# Shaping a nanobody against ribosomal protein uL6

The target is eukaryotic uL6, a protein of the large ribosomal subunit. The site in question spans a patch of strands, a neighboring helix and several loops.

Target sequence: MENAMTGVTKGFEYKMRFVYSHFPINVSITNGAKRVEIRNFLGEKVIRVVDALKDTTVKRSEDVKDEIVLSGNDIDAVSRTCALIQNICAVKNKDIRKFLDGIYVSAKSTVVKD

Starting nanobody (VHH): QVQLVESGGGVVQPGRSLRLSCAASGFTSNVLASGWYRQAPGKQRELVARIQSFNGRTNYADSVKGRFTISRDNSKNTMYLQMNSLKPEDTAVYYCAAIGTPSDGSVKLHWGQGTQVTVSS

Co-folded model of the target and the binder:
Amino acid sequence: MENAMTGVTKGFEYKMRFVYSHFPINVSITNGAKRVEIRNFLGEKVIRVVDALKDTTVKRSEDVKDEIVLSGNDIDAVSRTCALIQNICAVKNKDIRKFLDGIYVSAKSTVVKD
Amino acid sequence: QVQLVESGGGVVQPGRSLRLSCAASGFTSNVLASGWYRQAPGKQRELVARIQSFNGRTNYADSVKGRFTISRDNSKNTMYLQMNSLKPEDTAVYYCAAIGTPSDGSVKLHWGQGTQVTVSS
């Protein structure tokens, strides 16, 4: 017990999945894992950009297609960054082809380091 | 296995109200997001309202904003659409849609069978 607890730091990890019916969502991670660039959402040419809050970082999932992973030690920062990503894909205007396409939180976990 | 069942449709006069319900079952986890779509004869299906499970945020089509309200009751795994001040142009088949995590772990968009709403004098 003592050895397993030595140096333990709890982090938070939220996974988000891309959901689309026709136009694959293209996500690029830049600025040292702090900037999320979303392209081709509903076929649009506008680039949607979210900057991760505080210590939150974003990466592409290595094993799962169409998934990003957000990590950080501040649960509010991680949660709010996910909310920004979900909300930037909110449907606006009268585009009749819009569906529930977006990027949604699909898993939340606590990560024990060391 | 995954099932979305709409209810509450009918024929009403303009200016009246209806409340649609959508009961969801068969998802292995909570629904990630859900919404109501409608399709009038000869037209494409359009989003009417959606609600995100993560933070409860809602979005509405301009044509229904201020008249329709989407909500969820997580204890019953049921989504609602309160439709006030109904107009003839609201006549359509209304579909419940949801994004869930099926038993195989993939995230898919699921649809109900639809419920008819007719607004006529």

Residues are numbered sequentially along each chain, with no antibody numbering scheme. Every structure and binding change here is a computer prediction, and none has been measured. Each mutant is compared with its parent, the best design up to that point.

## The central strand and its flanks

The first mutant combines A33Y with R50V and is predicted to bind more weakly. In the parent, both positions contact target Y104: A33 rests against it, while R50 hydrogen-bonds to it and leans on target L100. The mutant cannot be placed reliably, so its contacts offer no explanation.

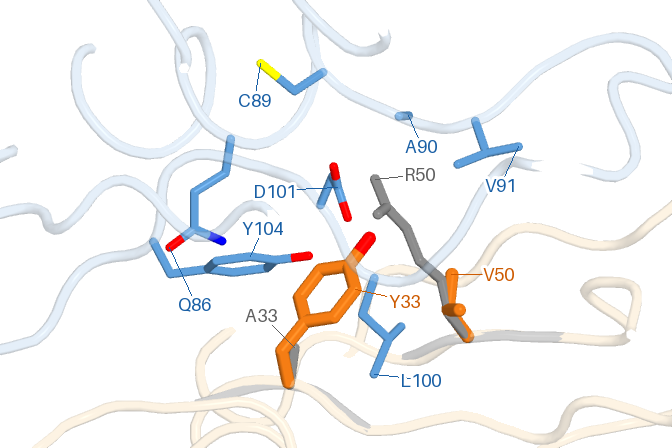
A33Y and R50V overlaid on the parent's pose near target L100 and Y104, with old side chains gray, new ones orange and target residues blue. In every panel, a dashed line is a polar contact in that particular model; the text goes by what most predictions agree on, which may be fewer bonds.

R57I with L109Y raises predicted affinity. In CDR3, leucine 109 touches only target L100, whereas tyrosine also reaches V19 and hydrogen-bonds to D101 and the backbone of L100 and D101. Isoleucine 57 gives up a hydrogen bond to target N87 and only grazes it. The tyrosine, offering both a ring and a hydroxyl, looks the likelier contributor, though neither mutation is tested alone. Both carry forward.

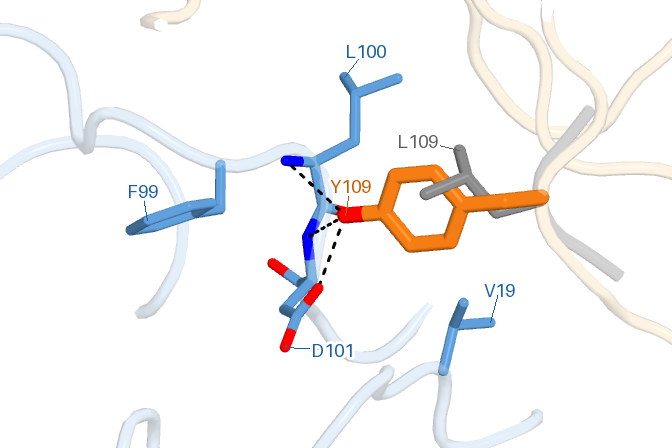
L109Y beside target V19, L100 and D101.

With L32N and Q52N, predicted affinity is lower. Asparagine 32 trades contact with target S106 for a hydrogen bond to the V105 backbone. The shorter side chain at 52 still bonds to target Q86 but no longer packs against it, and binder F54 loses target Y14 and S79. The new bond apparently does not repay the lost packing.

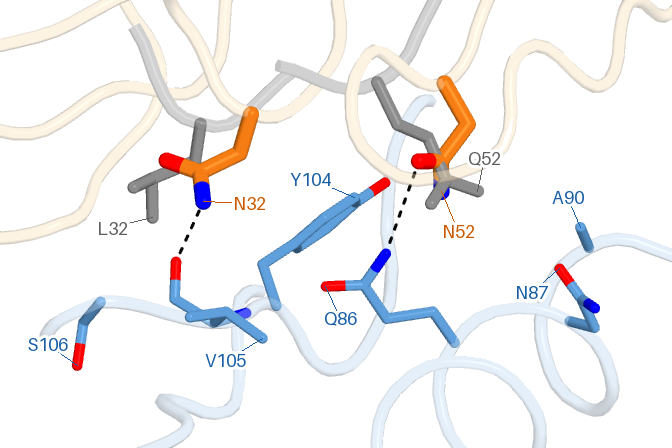
L32N and Q52N near target Q86, Y104, V105 and S106.

## CDR2, between helix and strands

A mutant carrying Q52V and F54W is predicted to bind more tightly. Valine 52 surrenders the hydrogen bond to target Q86 but nestles against both Q86 and Y104. Tryptophan 54 takes over that bond while keeping target Y14, C82, A83, V105 and K108 as neighbors. The pair seems to divide the work well, with valine supplying nonpolar surface and the indole a broad ring plus a donor. This becomes the parent.

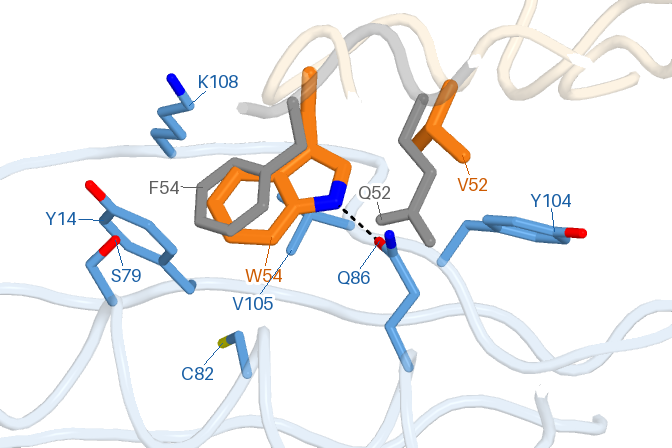
Q52V and F54W among target Y14, C82, Q86, Y104 and K108.

V52M plus T101N lowers predicted affinity. Methionine meets the same target residues as valine, Q86 and Y104, and position 101 loses only a glancing contact with target R17. The contacts leave this result unexplained.

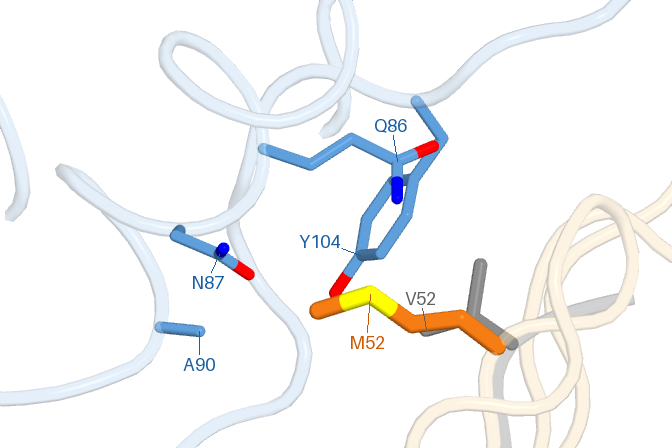
V52M next to target Q86 and Y104.

Pairing A33V with W54F gives weaker predicted binding. Valine 33 adds contact with target L100, but phenylalanine cannot donate the hydrogen bond to Q86 and also lets go of C82 and A83. Binder V52 slips off Q86 too, suggesting a looser hold on the helix.

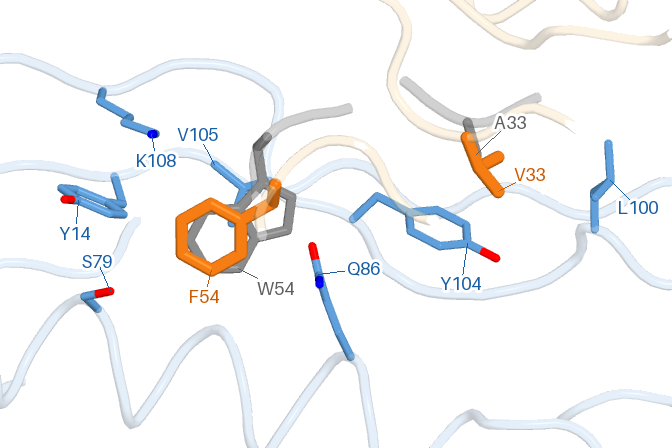
A33V and W54F with target Y14, Q86, L100 and Y104.

When W54F comes with V107A, predicted affinity again falls. This time the ring lies against target C82 and Q86, though the hydrogen bond and binder V52's contact with Q86 are gone. In CDR3, the small alanine keeps target V19 but no longer reaches R17.

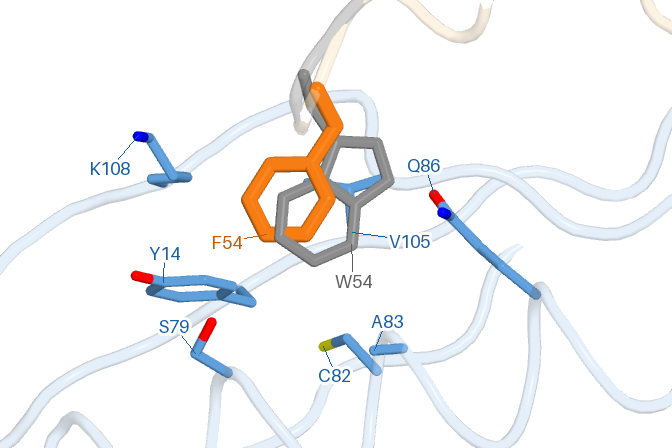
W54F amid target Y14, C82, Q86 and V105.

The combination of W54F and T101I is also predicted to bind more weakly. Isoleucine 101 merely brushes target R17 and S106. Phenylalanine is well surrounded, yet the same two links to target Q86 are missing. Their loss in all three phenylalanine mutants suggests that they matter.

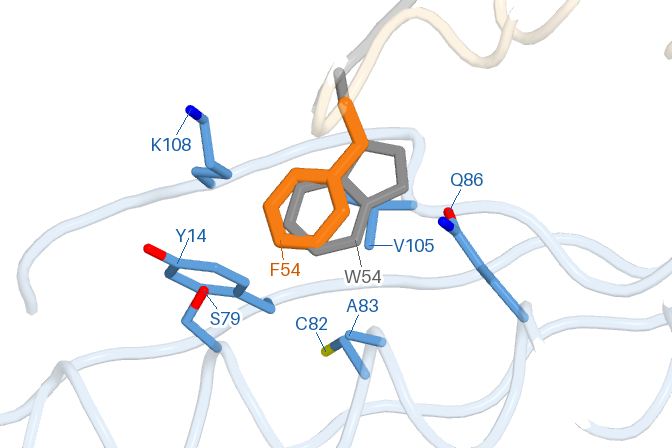
W54F facing target S79, C82, Q86 and K108.

V52N together with W54M makes predicted affinity much lower. Asparagine 52 hydrogen-bonds to target Q86 but lacks valine's packing, and methionine retains only V105 of tryptophan's target partners. A bond to Q86 seems insufficient without the surrounding nonpolar contact.

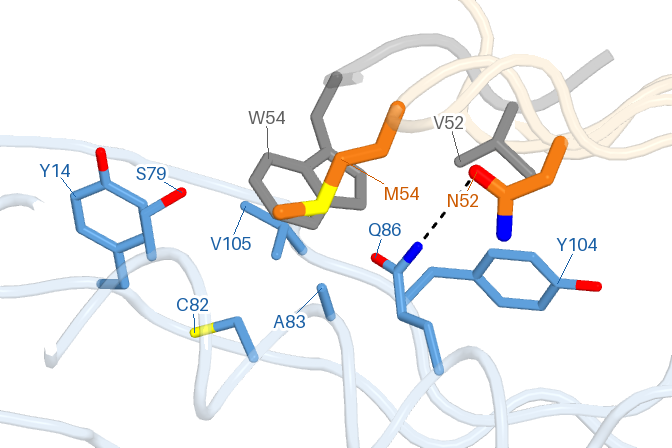
V52N and W54M near target Q86, Y104 and V105.

The W54Y and I99M mutant is predicted to bind far more weakly. Tyrosine holds target Y14, V105 and K108 on the strands but loses C82, A83 and Q86 on the helix, and binder V52 also leaves Q86. Methionine 99 keeps isoleucine's partners, target V19 and L100, so its share of the damage is unclear.

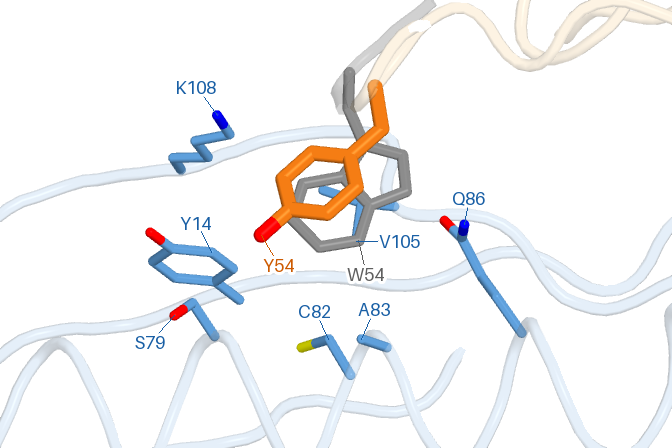
W54Y alongside target Y14, C82, Q86 and K108.

After R50I and W54V, predicted affinity drops steeply. These mutations remove the side chains that hydrogen-bond to target Y104 and Q86 in the parent. That is a plausible cause, but there is no dependable model of the mutant complex to check it against.

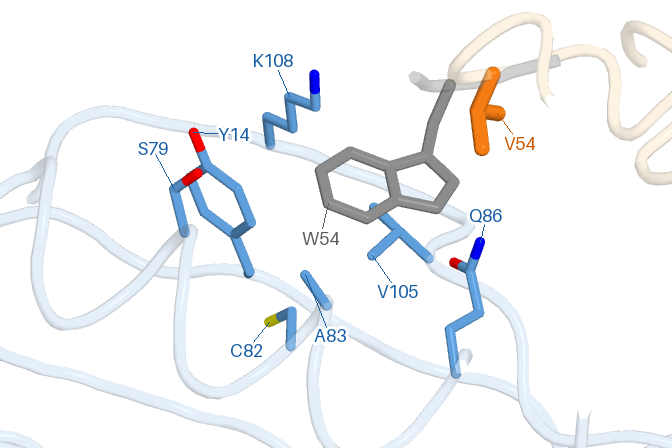
W54V with target Y14, C82, Q86 and V105.

L32Y with W54H yields much weaker predicted binding. Tyrosine 32 keeps leucine's contacts and adds target R17. Histidine preserves the hydrogen bond to target Q86 but packs only against V105, and binder V52 loses Q86. Tryptophan's breadth therefore appears to count along with its donor.

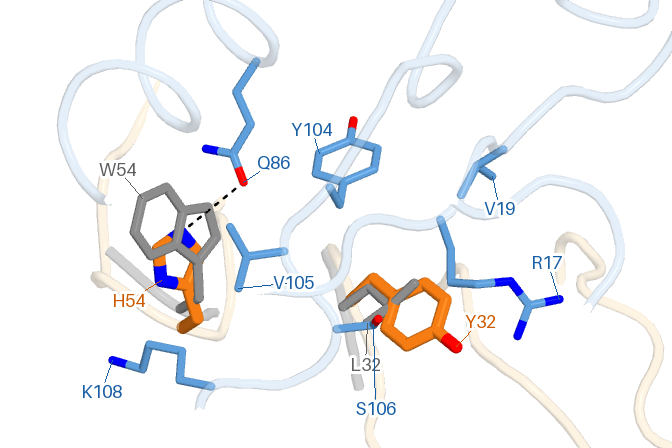
L32Y and W54H near target R17, Q86, Y104 and V105.

For W54M and T101D, predicted affinity is lower. Aspartate 101 forms a salt bridge with target R17, while methionine holds only V105 and K108, and binder V52 again parts from Q86. The charge pair seemingly cannot offset losing the helix contacts.

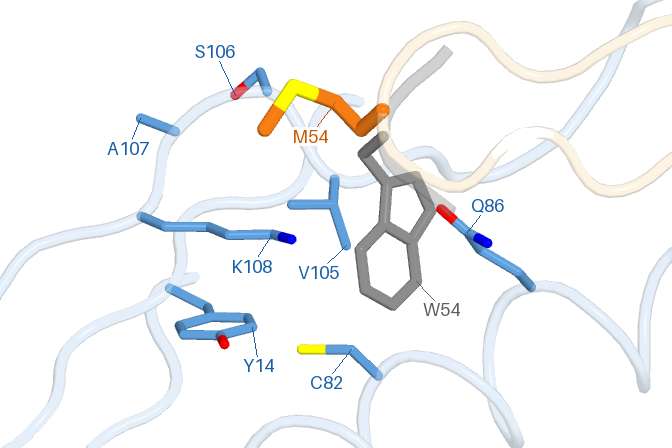
W54M beside target Q86, V105 and K108.

## CDR1 and CDR3 across the strands

Introducing L32Q and V107Y sharply lowers predicted affinity. Glutamine only skims target Y104 and S106, where leucine sits snugly, and tyrosine 107 keeps target V19 but loses R17. Binder W54 is still present, so these aliphatic contacts probably have value of their own.

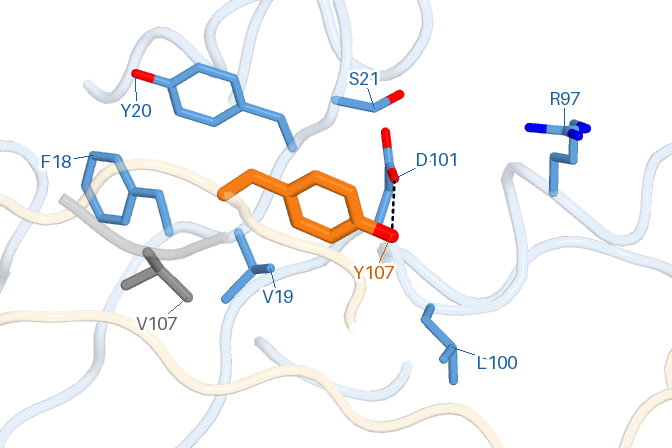
V107Y near target V19, S21 and L100.

The mutant with L32D and N59S is predicted to bind much more weakly. Aspartate 32 stays against target Y104 but loses S106, and binder R50's hydrogen bond to Y104 disappears. Serine 59 makes only faint contact with target I96. Placing a charge where leucine packs may be costly, since a carboxylate resists shedding water.

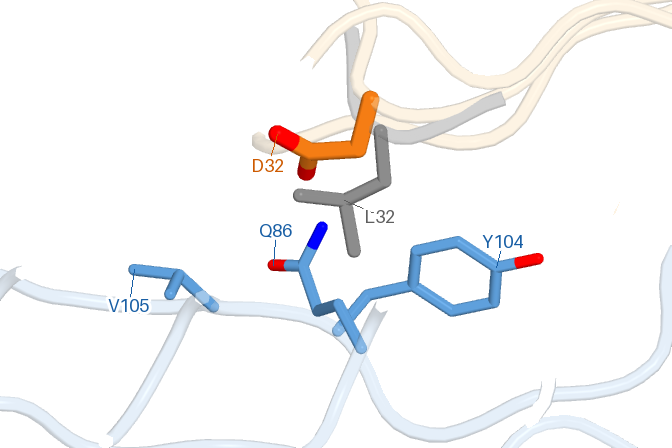
L32D by target Q86, Y104 and V105, with the parent overlaid on the mutant's pose.

With I99V and G105N, predicted affinity is higher. The smaller valine keeps target V19 and L100. Asparagine 105 loses glycine's backbone hydrogen bond to target R17 and only lightly touches R17 and K65. These contacts do not account for the gain, but both mutations are kept.

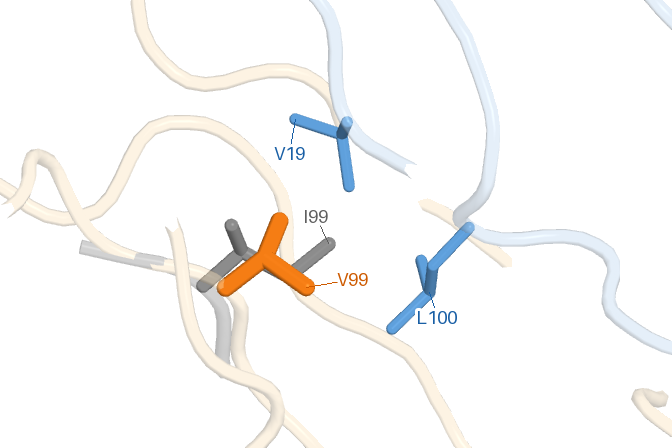
I99V against target V19 and L100.

## The whole interface

The best design carries Q52V, F54W, R57I, I99V, G105N and L109Y. It is predicted to bind far more tightly than the starting nanobody, with a confidently modelled interface.

Its sequence: QVQLVESGGGVVQPGRSLRLSCAASGFTSNVLASGWYRQAPGKQRELVARIVSWNGITNYADSVKGRFTISRDNSKNTMYLQMNSLKPEDTAVYYCAAVGTPSDNSVKYHWGQGTQVTVSS

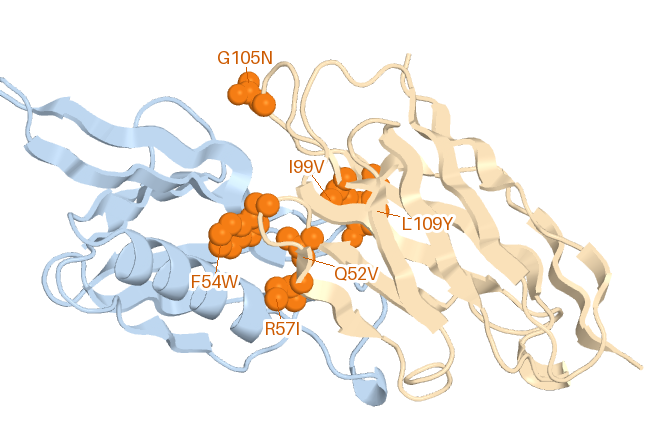
The final complex, with the target pale blue, the nanobody pale orange and its mutated side chains as orange spheres.

Because mutations always come in pairs, preferences at single positions are inferences. The predictions most consistently favor tryptophan at binder position 54, spanning target Y14, C82, V105 and K108 and hydrogen-bonding to Q86, with a compact valine at 52 beside it. At binder 109 they favor tyrosine, which lies against target L100 and bonds to D101.

Between these anchors, the favored surface is mostly aliphatic. Binder L32 and A33 cover target Y104, and valines at 99 and 107 meet target V19. Binder R50 adds a hydrogen bond to Y104, while framework residues Y37 and L47 support target L100 and F99.

The predictions argue against smaller side chains at 54, polar or charged replacements for L32, and giving up R50 or V107. They also discourage adding a hydrogen bond or salt bridge at the price of broad packing.